Substitutions in a minibinder directed against a bacterial EthD domain-containing protein

The binder covers a surface of this bacterial EthD domain-containing protein that has two parts: an exposed patch of helix and loop, nonpolar at its center and charged at its edge, and an adjoining hydrophobic site formed by strands. The binder has 63 residues, arranged as three helices and a C-terminal tail.

Target sequence: MIKVMWFLKRAPHLTQAEFADWWLHRHAPDIAADQAPYLKRYVIDLRVEDESALAGKPAHDPEWDGIAEQWFATEADYNAVYARADRPTRADTLAHTSAFQRMVVREYEQPLGGPDAAS

Starting binder sequence: MNFTVRERFRIARQRLAAFQERVYDLEKRGGTDEEFKAAADDAFGHPLVPEYLAAIQADDLDI

Predicted starting complex, target first:
Amino acid sequence: MIKVMWFLKRAPHLTQAEFADWWLHRHAPDIAADQAPYLKRYVIDLRVEDESALAGKPAHDPEWDGIAEQWFATEADYNAVYARADRPTRADTLAHTSAFQRMVVREYEQPLGGPDAAS
Amino acid sequence: MNFTVRERFRIARQRLAAFQERVYDLEKRGGTDEEFKAAADDAFGHPLVPEYLAAIQADDLDI
Repeated sequence: MIKVMWFLKRAPHLTQAEFADWWLHRHAPDIAADQAPYLKRYVIDLRVEDESALAGKPAHDPEWDGIAEQWFATEADYNAVYARADRPTRADTLAHTSAFQRMVVREYEQPLGGPDAAS
Repeated sequence: MNFTVRERFRIARQRLAAFQERVYDLEKRGGTDEEFKAAADDAFGHPLVPEYLAAIQADDLDI
């Protein structure tokens, strides 16, 4: 299993609501349709704009507005997407983001509630 | 040209910011597919833009 994380910051002309609407309702459906044969899971994580009801101290100026997470079963499935020269959604992404960072990761799920909780 | 890496990146970023503004305006007024393509061709046809995008690894951006 190969997992890719993309950290995105919205373009300066967009509100957070406009960025979320573009990503969830226009961009992500096109990405999913283009990559569906190879993409095992696809999740969009959006920064919570108002954390005032949540405990903790959020950053004053968070660097990222959201994360895209992609899972590929094999290197071949990953390469079927990322080795292509023609990616029709790239210009759309660059029109709506001012910063991005990519990280390919290995995911290690941790047990919850101690050794006997799931038994 | 003999621009520094910093100056080349500044020029590329200015072109990308203009592209973003152009796309935003097209989205607001309901631009044609041809107008969106022209905006993209103008931005990505400038040689400093692909150079900058490769330097920041944006050529893999497909999310």

All structures are computed, and changes in binding are judged from a model's assessment of the interface, with no laboratory measurement.

In the starting design, binder helix 1 lays F19, Q20 and V23 against target A95 and Y24 against target H13 and L14, while its E27 and K28 form salt bridges with target R26 and E18. Binder F44 in helix 2 and L53 in helix 3 meet target L94. The tail passes target R84, R87 and R102 and brings its L61 and I63 onto target W6.

Each variant is compared with the parent sequence, the best design up to that point, and its substitutions are carried forward only where stated. Substitutions always refer to the binder.

(1) F44S is predicted to be deleterious. In the parent sequence, this helix 2 phenylalanine rests on target A91 and L94. Serine is probably too small and polar to cover that nonpolar pair, and the model no longer places the binder with confidence.

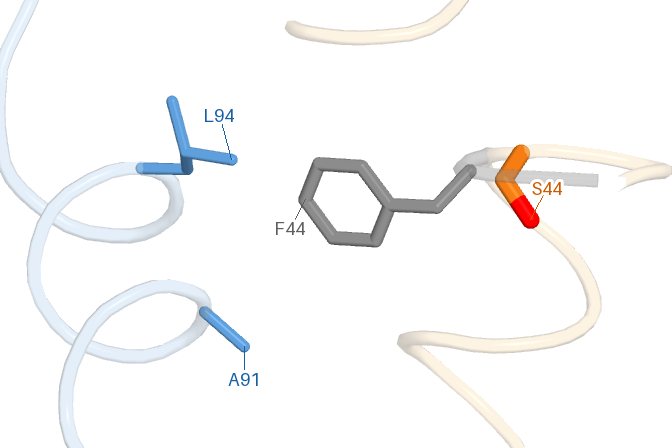
F44S beside target A91 and L94, with the old side chain in gray, the new one in orange and target residues in blue. Each close-up shows one of several predicted models, with close polar atoms joined by dashes; only those that persist from model to model count as bonds in the text.

(2) With Y24Q, the design is expected to be a weaker binder. The tyrosine ring on helix 1 lies against target loop residues H13 and L14. Glutamine can form hydrogen bonds but offers no broad, flat face, which may be why the variant has no well-defined binding mode.

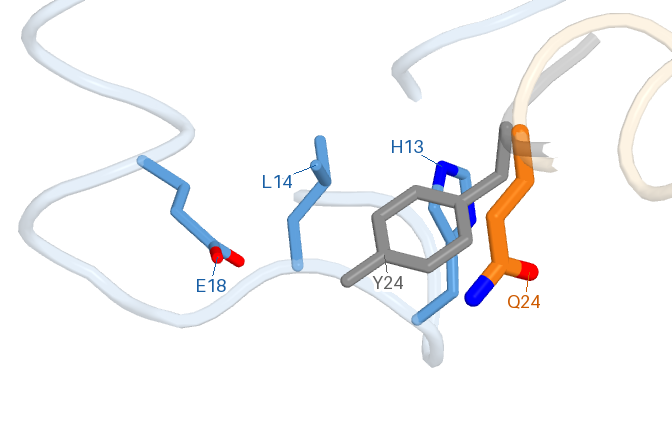
Y24Q with target H13, L14 and E18.

(3) The variant carrying Q20Y and D62I is less likely to bind, by the model. Binder Q20 hydrogen-bonds to the backbone of target L94 and T97. In the tail, D62 forms salt bridges with target R84 and R87 and a hydrogen bond with Q35, although it lies near the like-charged D34. Both polar side chains give way to more hydrophobic ones, and the complex is too uncertain to show which loss matters.

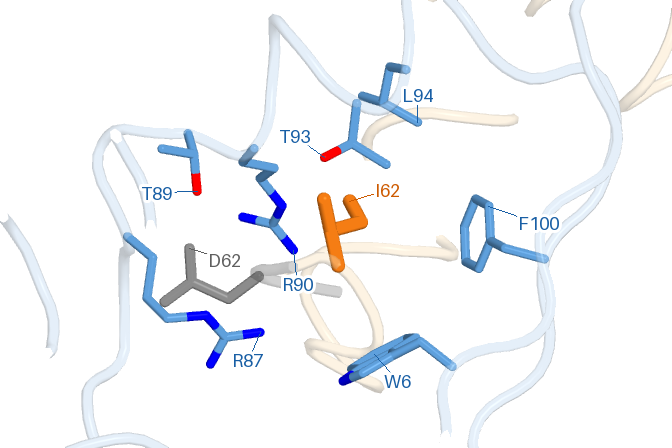
D62I with nearby target residues, including R87, T89 and R90.

(4) Y24L together with D60Q is predicted to weaken binding. The first removes the ring that meets target H13 and L14, and the second removes the tail charge that pairs with target R102. Either could account for the result, and no reliable placement emerges.

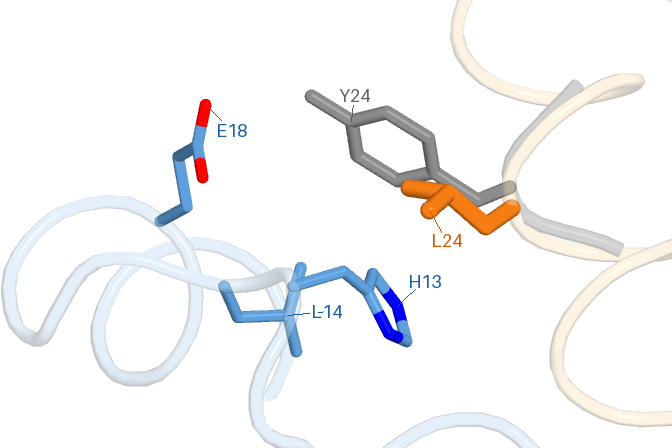
Y24L beside target H13, L14 and E18.

(5) Combining E27W with Q57Y gives an expected weaker binder. Binder E27 forms a salt bridge with target R26 and a hydrogen bond with H96, whereas Q57 in the tail has no consistent partner. Loss of the carboxylate is the simpler explanation, but the pair is untested separately and the contacts of the new rings are unresolved.

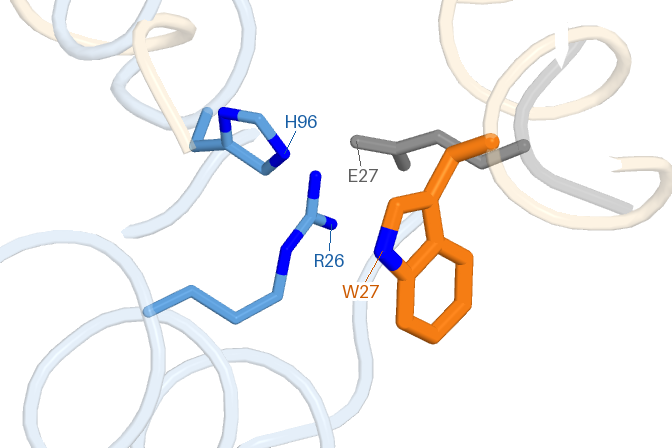
E27W superimposed on the parent pose, with target R26 and H96.

(6) F19M and D59T are jointly predicted to be deleterious. Binder F19 covers target A95, and D59 makes a backbone hydrogen bond with target R87. A flexible methionine may cover alanine less well than a ring does, and threonine removes a negative charge near arginine. The model settles on no arrangement that could confirm either idea.

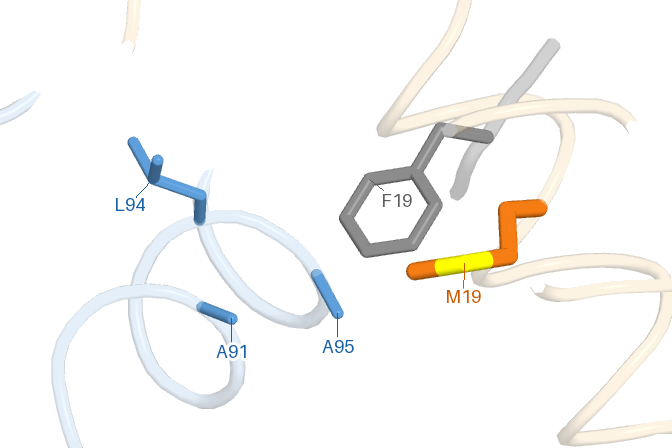
F19M with target A91, L94 and A95.

(7) Pairing E27H with F44Y makes binding less likely, by the model. Histidine cannot replace the glutamate's salt bridge to target R26, and tyrosine adds a hydroxyl to the ring that contacts target A91 and L94. Both are plausible costs, though the binder's position is too uncertain to tell them apart.

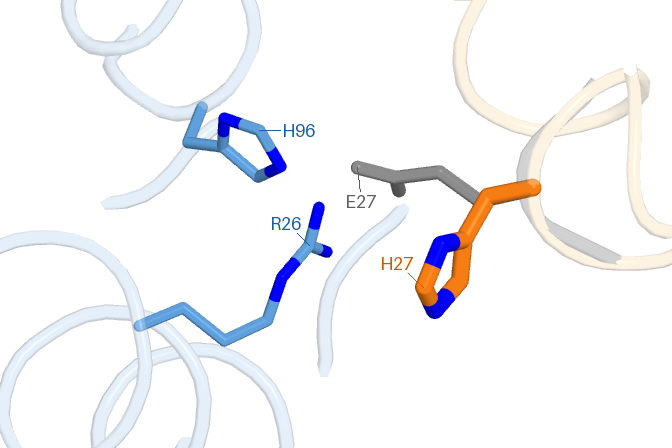
E27H overlaid on the parent pose beside target R26 and H96.

(8) A58T is predicted to be about neutral. Binder A58, early in the tail, touches target F100. Threonine makes no lasting contact, and the binder shifts on the target. The alanine contact therefore seems dispensable, or is offset by the shift, and the parent sequence stays as it is.

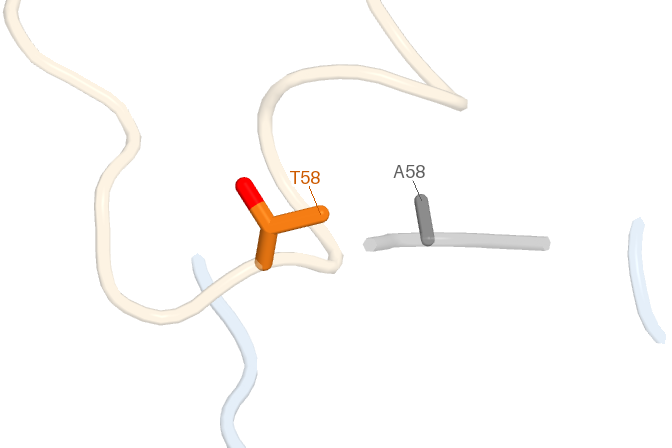
A58T with the parent binder laid onto the new pose and no target residue near enough to draw.

(9) With Q20R and D62N, the design is expected to be a stronger binder, and it becomes the parent sequence. Binder R20 keeps the glutamine's contact with target A95 and its hydrogen bonds to the L94 and T97 backbone, and also reaches A11. Binder N62 gives up the salt bridges to target R84 and R87 but no longer sets a negative charge near D34. It makes backbone hydrogen bonds with target Q35 and Q70, bonds to the V81 backbone, and lies against Y82 and R87. Target R90 also gains a salt bridge with binder D59 and a contact with binder L61. A neutral residue at 62 may let the tail seat better, although the gain cannot be assigned to either substitution alone.

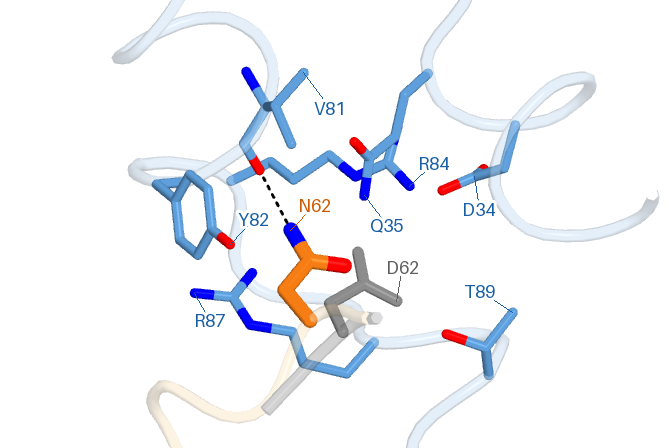
D62N among target residues including D34, Q35, V81, Y82, R84 and R87.

(10) E21Y with I63K is predicted to be strongly deleterious. Binder E21, in helix 1, only grazes target H13, while the terminal I63 sits against target strand residues W6, L8 and A68. Placing a charge in that hydrophobic site is the likelier cause, but the variant yields no trustworthy complex and E21Y may contribute.

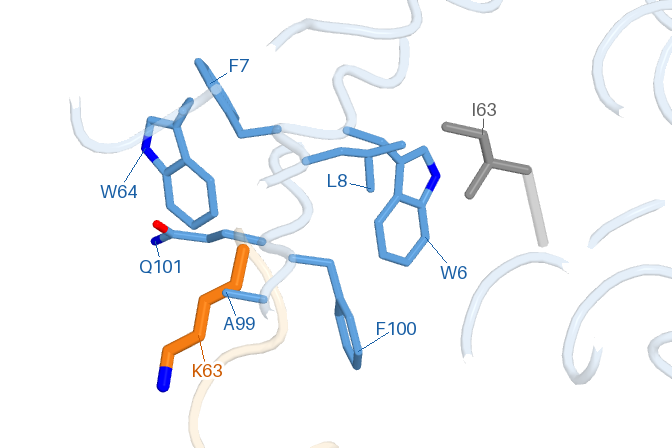
I63K superimposed on the parent pose, with target residues including W6, L8 and F100.

(11) The Y24Q, L61Q variant is far less likely to bind, by the model. Binder L61 is a hub of the tail, touching target W6, R90, T93, L94 and F100. Binder Y24 now hydrogen-bonds to target E18 in addition to covering H13 and L14. Neither glutamine can be located reliably. Y24Q is already unfavorable alone in variant 2, and a polar amide at 61 probably adds to the cost.

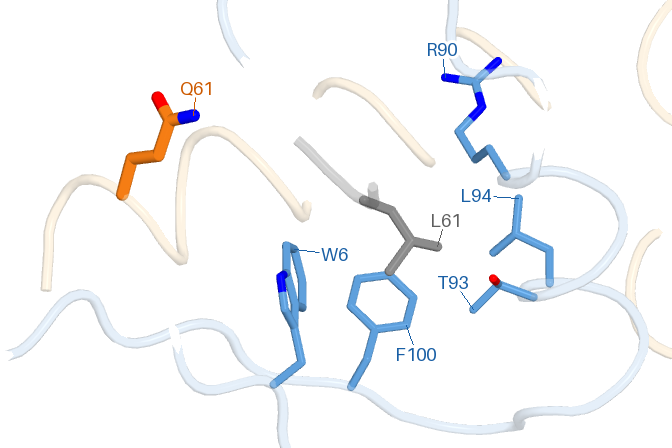
L61Q overlaid on the parent pose among target W6, R90, T93, L94 and F100.

(12) E21A and Y24F together give an expected much weaker binder. Phenylalanine keeps the ring but lacks the hydroxyl needed to bond to target E18, and alanine removes a side chain with only marginal contact to target H13. This suggests that the hydroxyl matters, though the binding mode is undetermined and a role for binder E21 is not excluded.

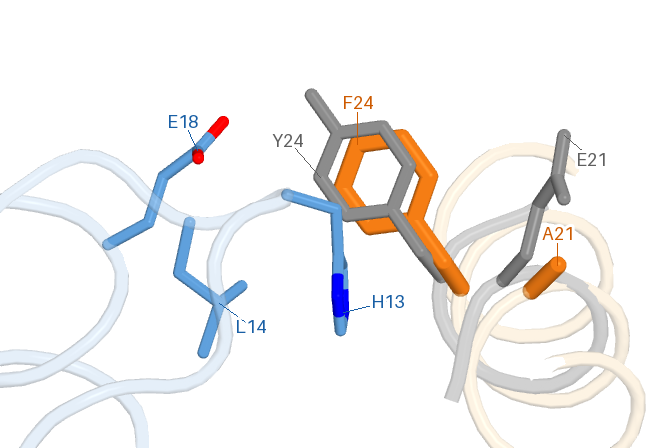
Y24F and E21A with target H13, L14 and E18.

(13) F44Y on its own is predicted to be strongly deleterious. The only difference is a hydroxyl on the ring that meets target A91 and L94, yet the model cannot dock the variant convincingly. The site may lack room for the extra atom, or a partner to satisfy it.

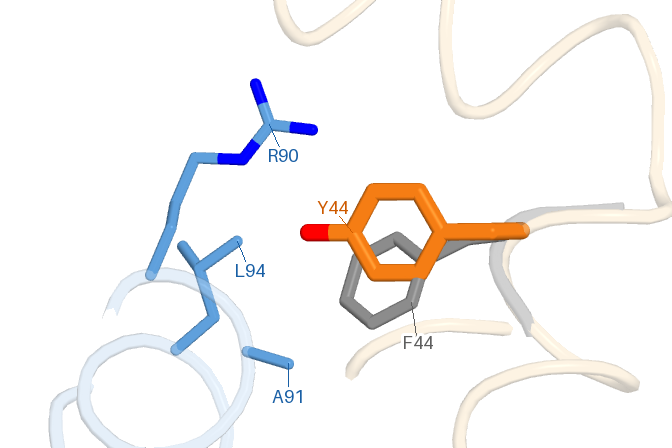
F44Y laid onto the parent pose beside target R90, A91 and L94.

(14) Q57G with I63V makes the design far more likely to bind, by the model, and both enter the parent sequence. Binder G57 brushes target F100, where glutamine had no steady contact. Binder V63 retains the packing with target W6, L8 and A68 and the backbone hydrogen bond with H27, but not those with T89 and T93. The bond from binder N62 to the target V81 backbone is also lost. These contacts do not explain so large a gain. Glycine may ease the turn into the tail, or valine may fit the site with less strain.

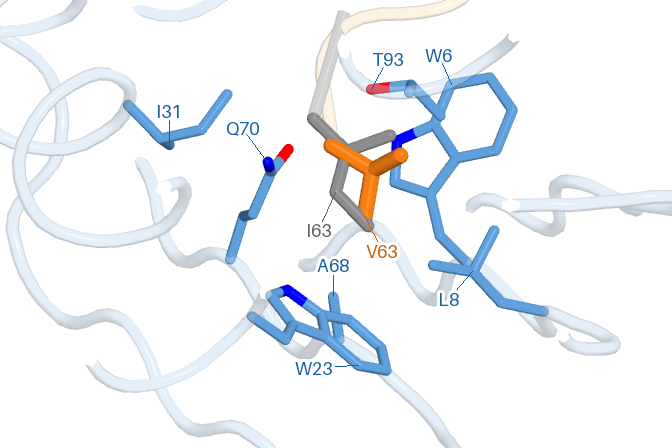
I63V among target residues including W6, L8, W23, I31 and A68.

(15) F44L is predicted to be beneficial and is carried forward. Leucine keeps the contact with target A91 and gives up the one with L94. Elsewhere, binder R20 loses its hydrogen bond to the target T97 backbone, and binder E27 is no longer close to the like-charged target D92. Taken with serine and tyrosine, the result suggests that position 44 needs a wholly nonpolar side chain, and that a medium-sized one fits more easily than a ring.

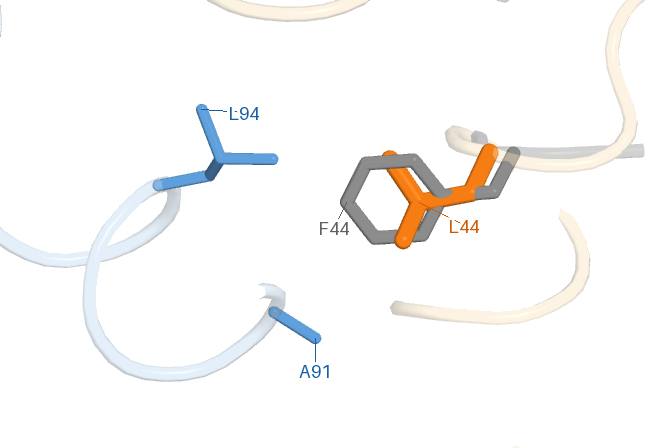
F44L with target A91 and L94.

(16) The R20S variant is expected to be a weaker binder. In the current parent sequence, R20 lies against target A11 and A95. Serine hydrogen-bonds to the backbone of target L94 and A95 but loses both packing contacts, so the new bonds apparently do not make up for the reach of the long side chain.

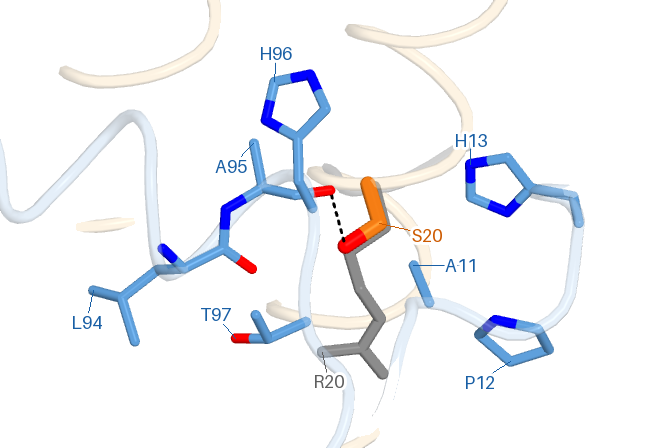
R20S with target residues including A11, L94, A95 and T97.

(17) R20W plus N62V leaves the design far less likely to bind, by the model. A rigid indole replaces the flexible arginine that spans target A11 and A95. Branched valine replaces an asparagine that fits against target V81, Y82 and R87, and may disturb its backbone hydrogen bonds with Q35 and Q70. With no dependable structure, the two effects cannot be separated.

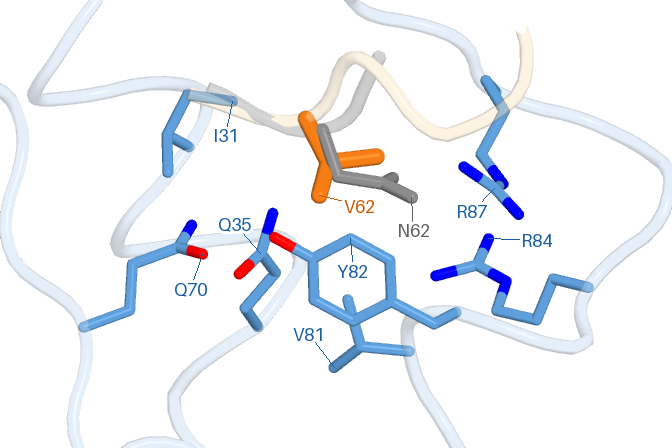
N62V with target residues including Q35, Q70, V81, Y82 and R87.

(18) For R20V, the predicted effect is deleterious. Valine still touches target A95 but does not reach A11, and binder V63 loses a backbone hydrogen bond with target T93 that is present in the current parent sequence. As with serine, a short side chain appears unable to span both alanines.

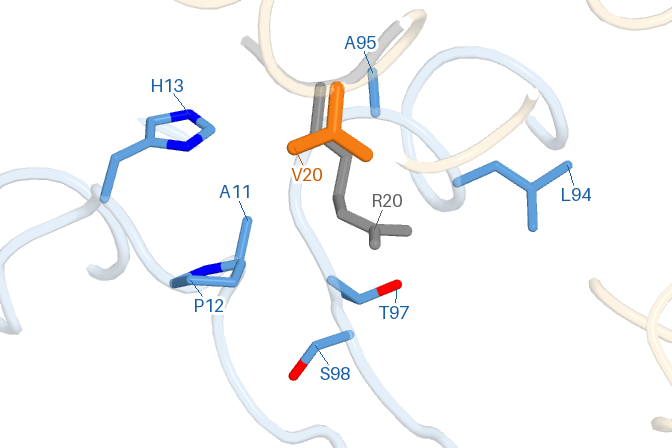
R20V beside target residues including A11, L94 and A95.

(19) F19A combined with R20L is expected to produce a much weaker binder. Binder F19 covers target L94 and A95, next to the R20 contacts with A11 and A95. Shortening both neighbors probably strips much of the packing from this part of helix 1, and the model finds no secure position for the binder.

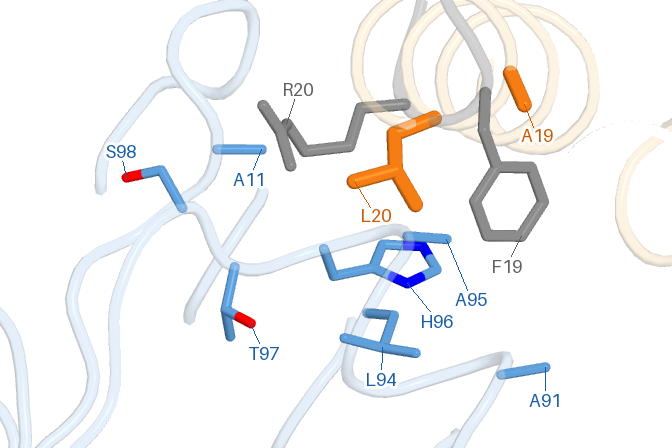
R20L and F19A superimposed on the parent pose, with target residues including A11, A91, L94 and A95.

The best design overall is variant 15, which carries Q20R, F44L, Q57G, D62N and I63V. Its interface is modelled with confidence, and it is predicted to be far more likely to bind than the starting design.

Final binder sequence: MNFTVRERFRIARQRLAAFRERVYDLEKRGGTDEEFKAAADDALGHPLVPEYLAAIGADDLNV

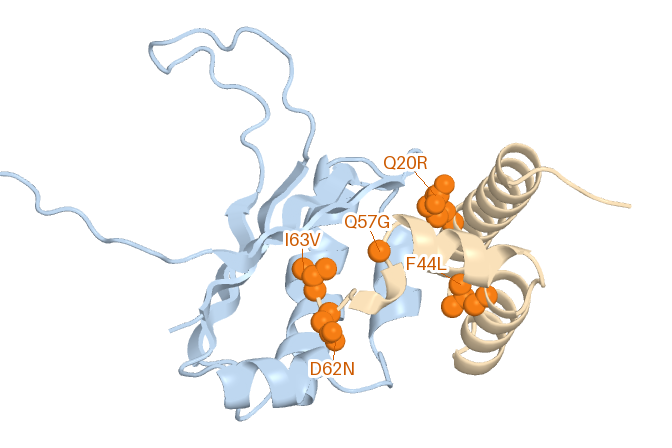
The final complex, with the target in pale blue, the binder in pale orange and side chains that differ from the start as orange spheres.

On the exposed patch, the predictions favor nonpolar cover of target A91, L94 and A95, supplied by binder F19, V23, L44 and L53. At position 44, leucine is preferred to phenylalanine, and the hydroxyl-bearing serine and tyrosine are disfavored. At position 20, arginine, which reaches both target A11 and A95, is preferred to serine or valine. Around the edge, the favored design keeps binder Y24, with its ring on target H13 and L14 and a hydrogen bond to E18, and sets binder E27 and K28 opposite target R26 and E18.

In the tail, the predictions favor aliphatic residues at 61 and 63 against the target strands around W6, a neutral asparagine at 62, an aspartate at 59 facing target R90, and glycine at 57. These tail preferences come from paired substitutions and are individually less certain, while position 58 accepts alanine or threonine about equally. The changes to avoid, by the model, are polar or charged groups at 44, 61 and 63, short side chains at 19 and 20, and replacement of Y24 or E27.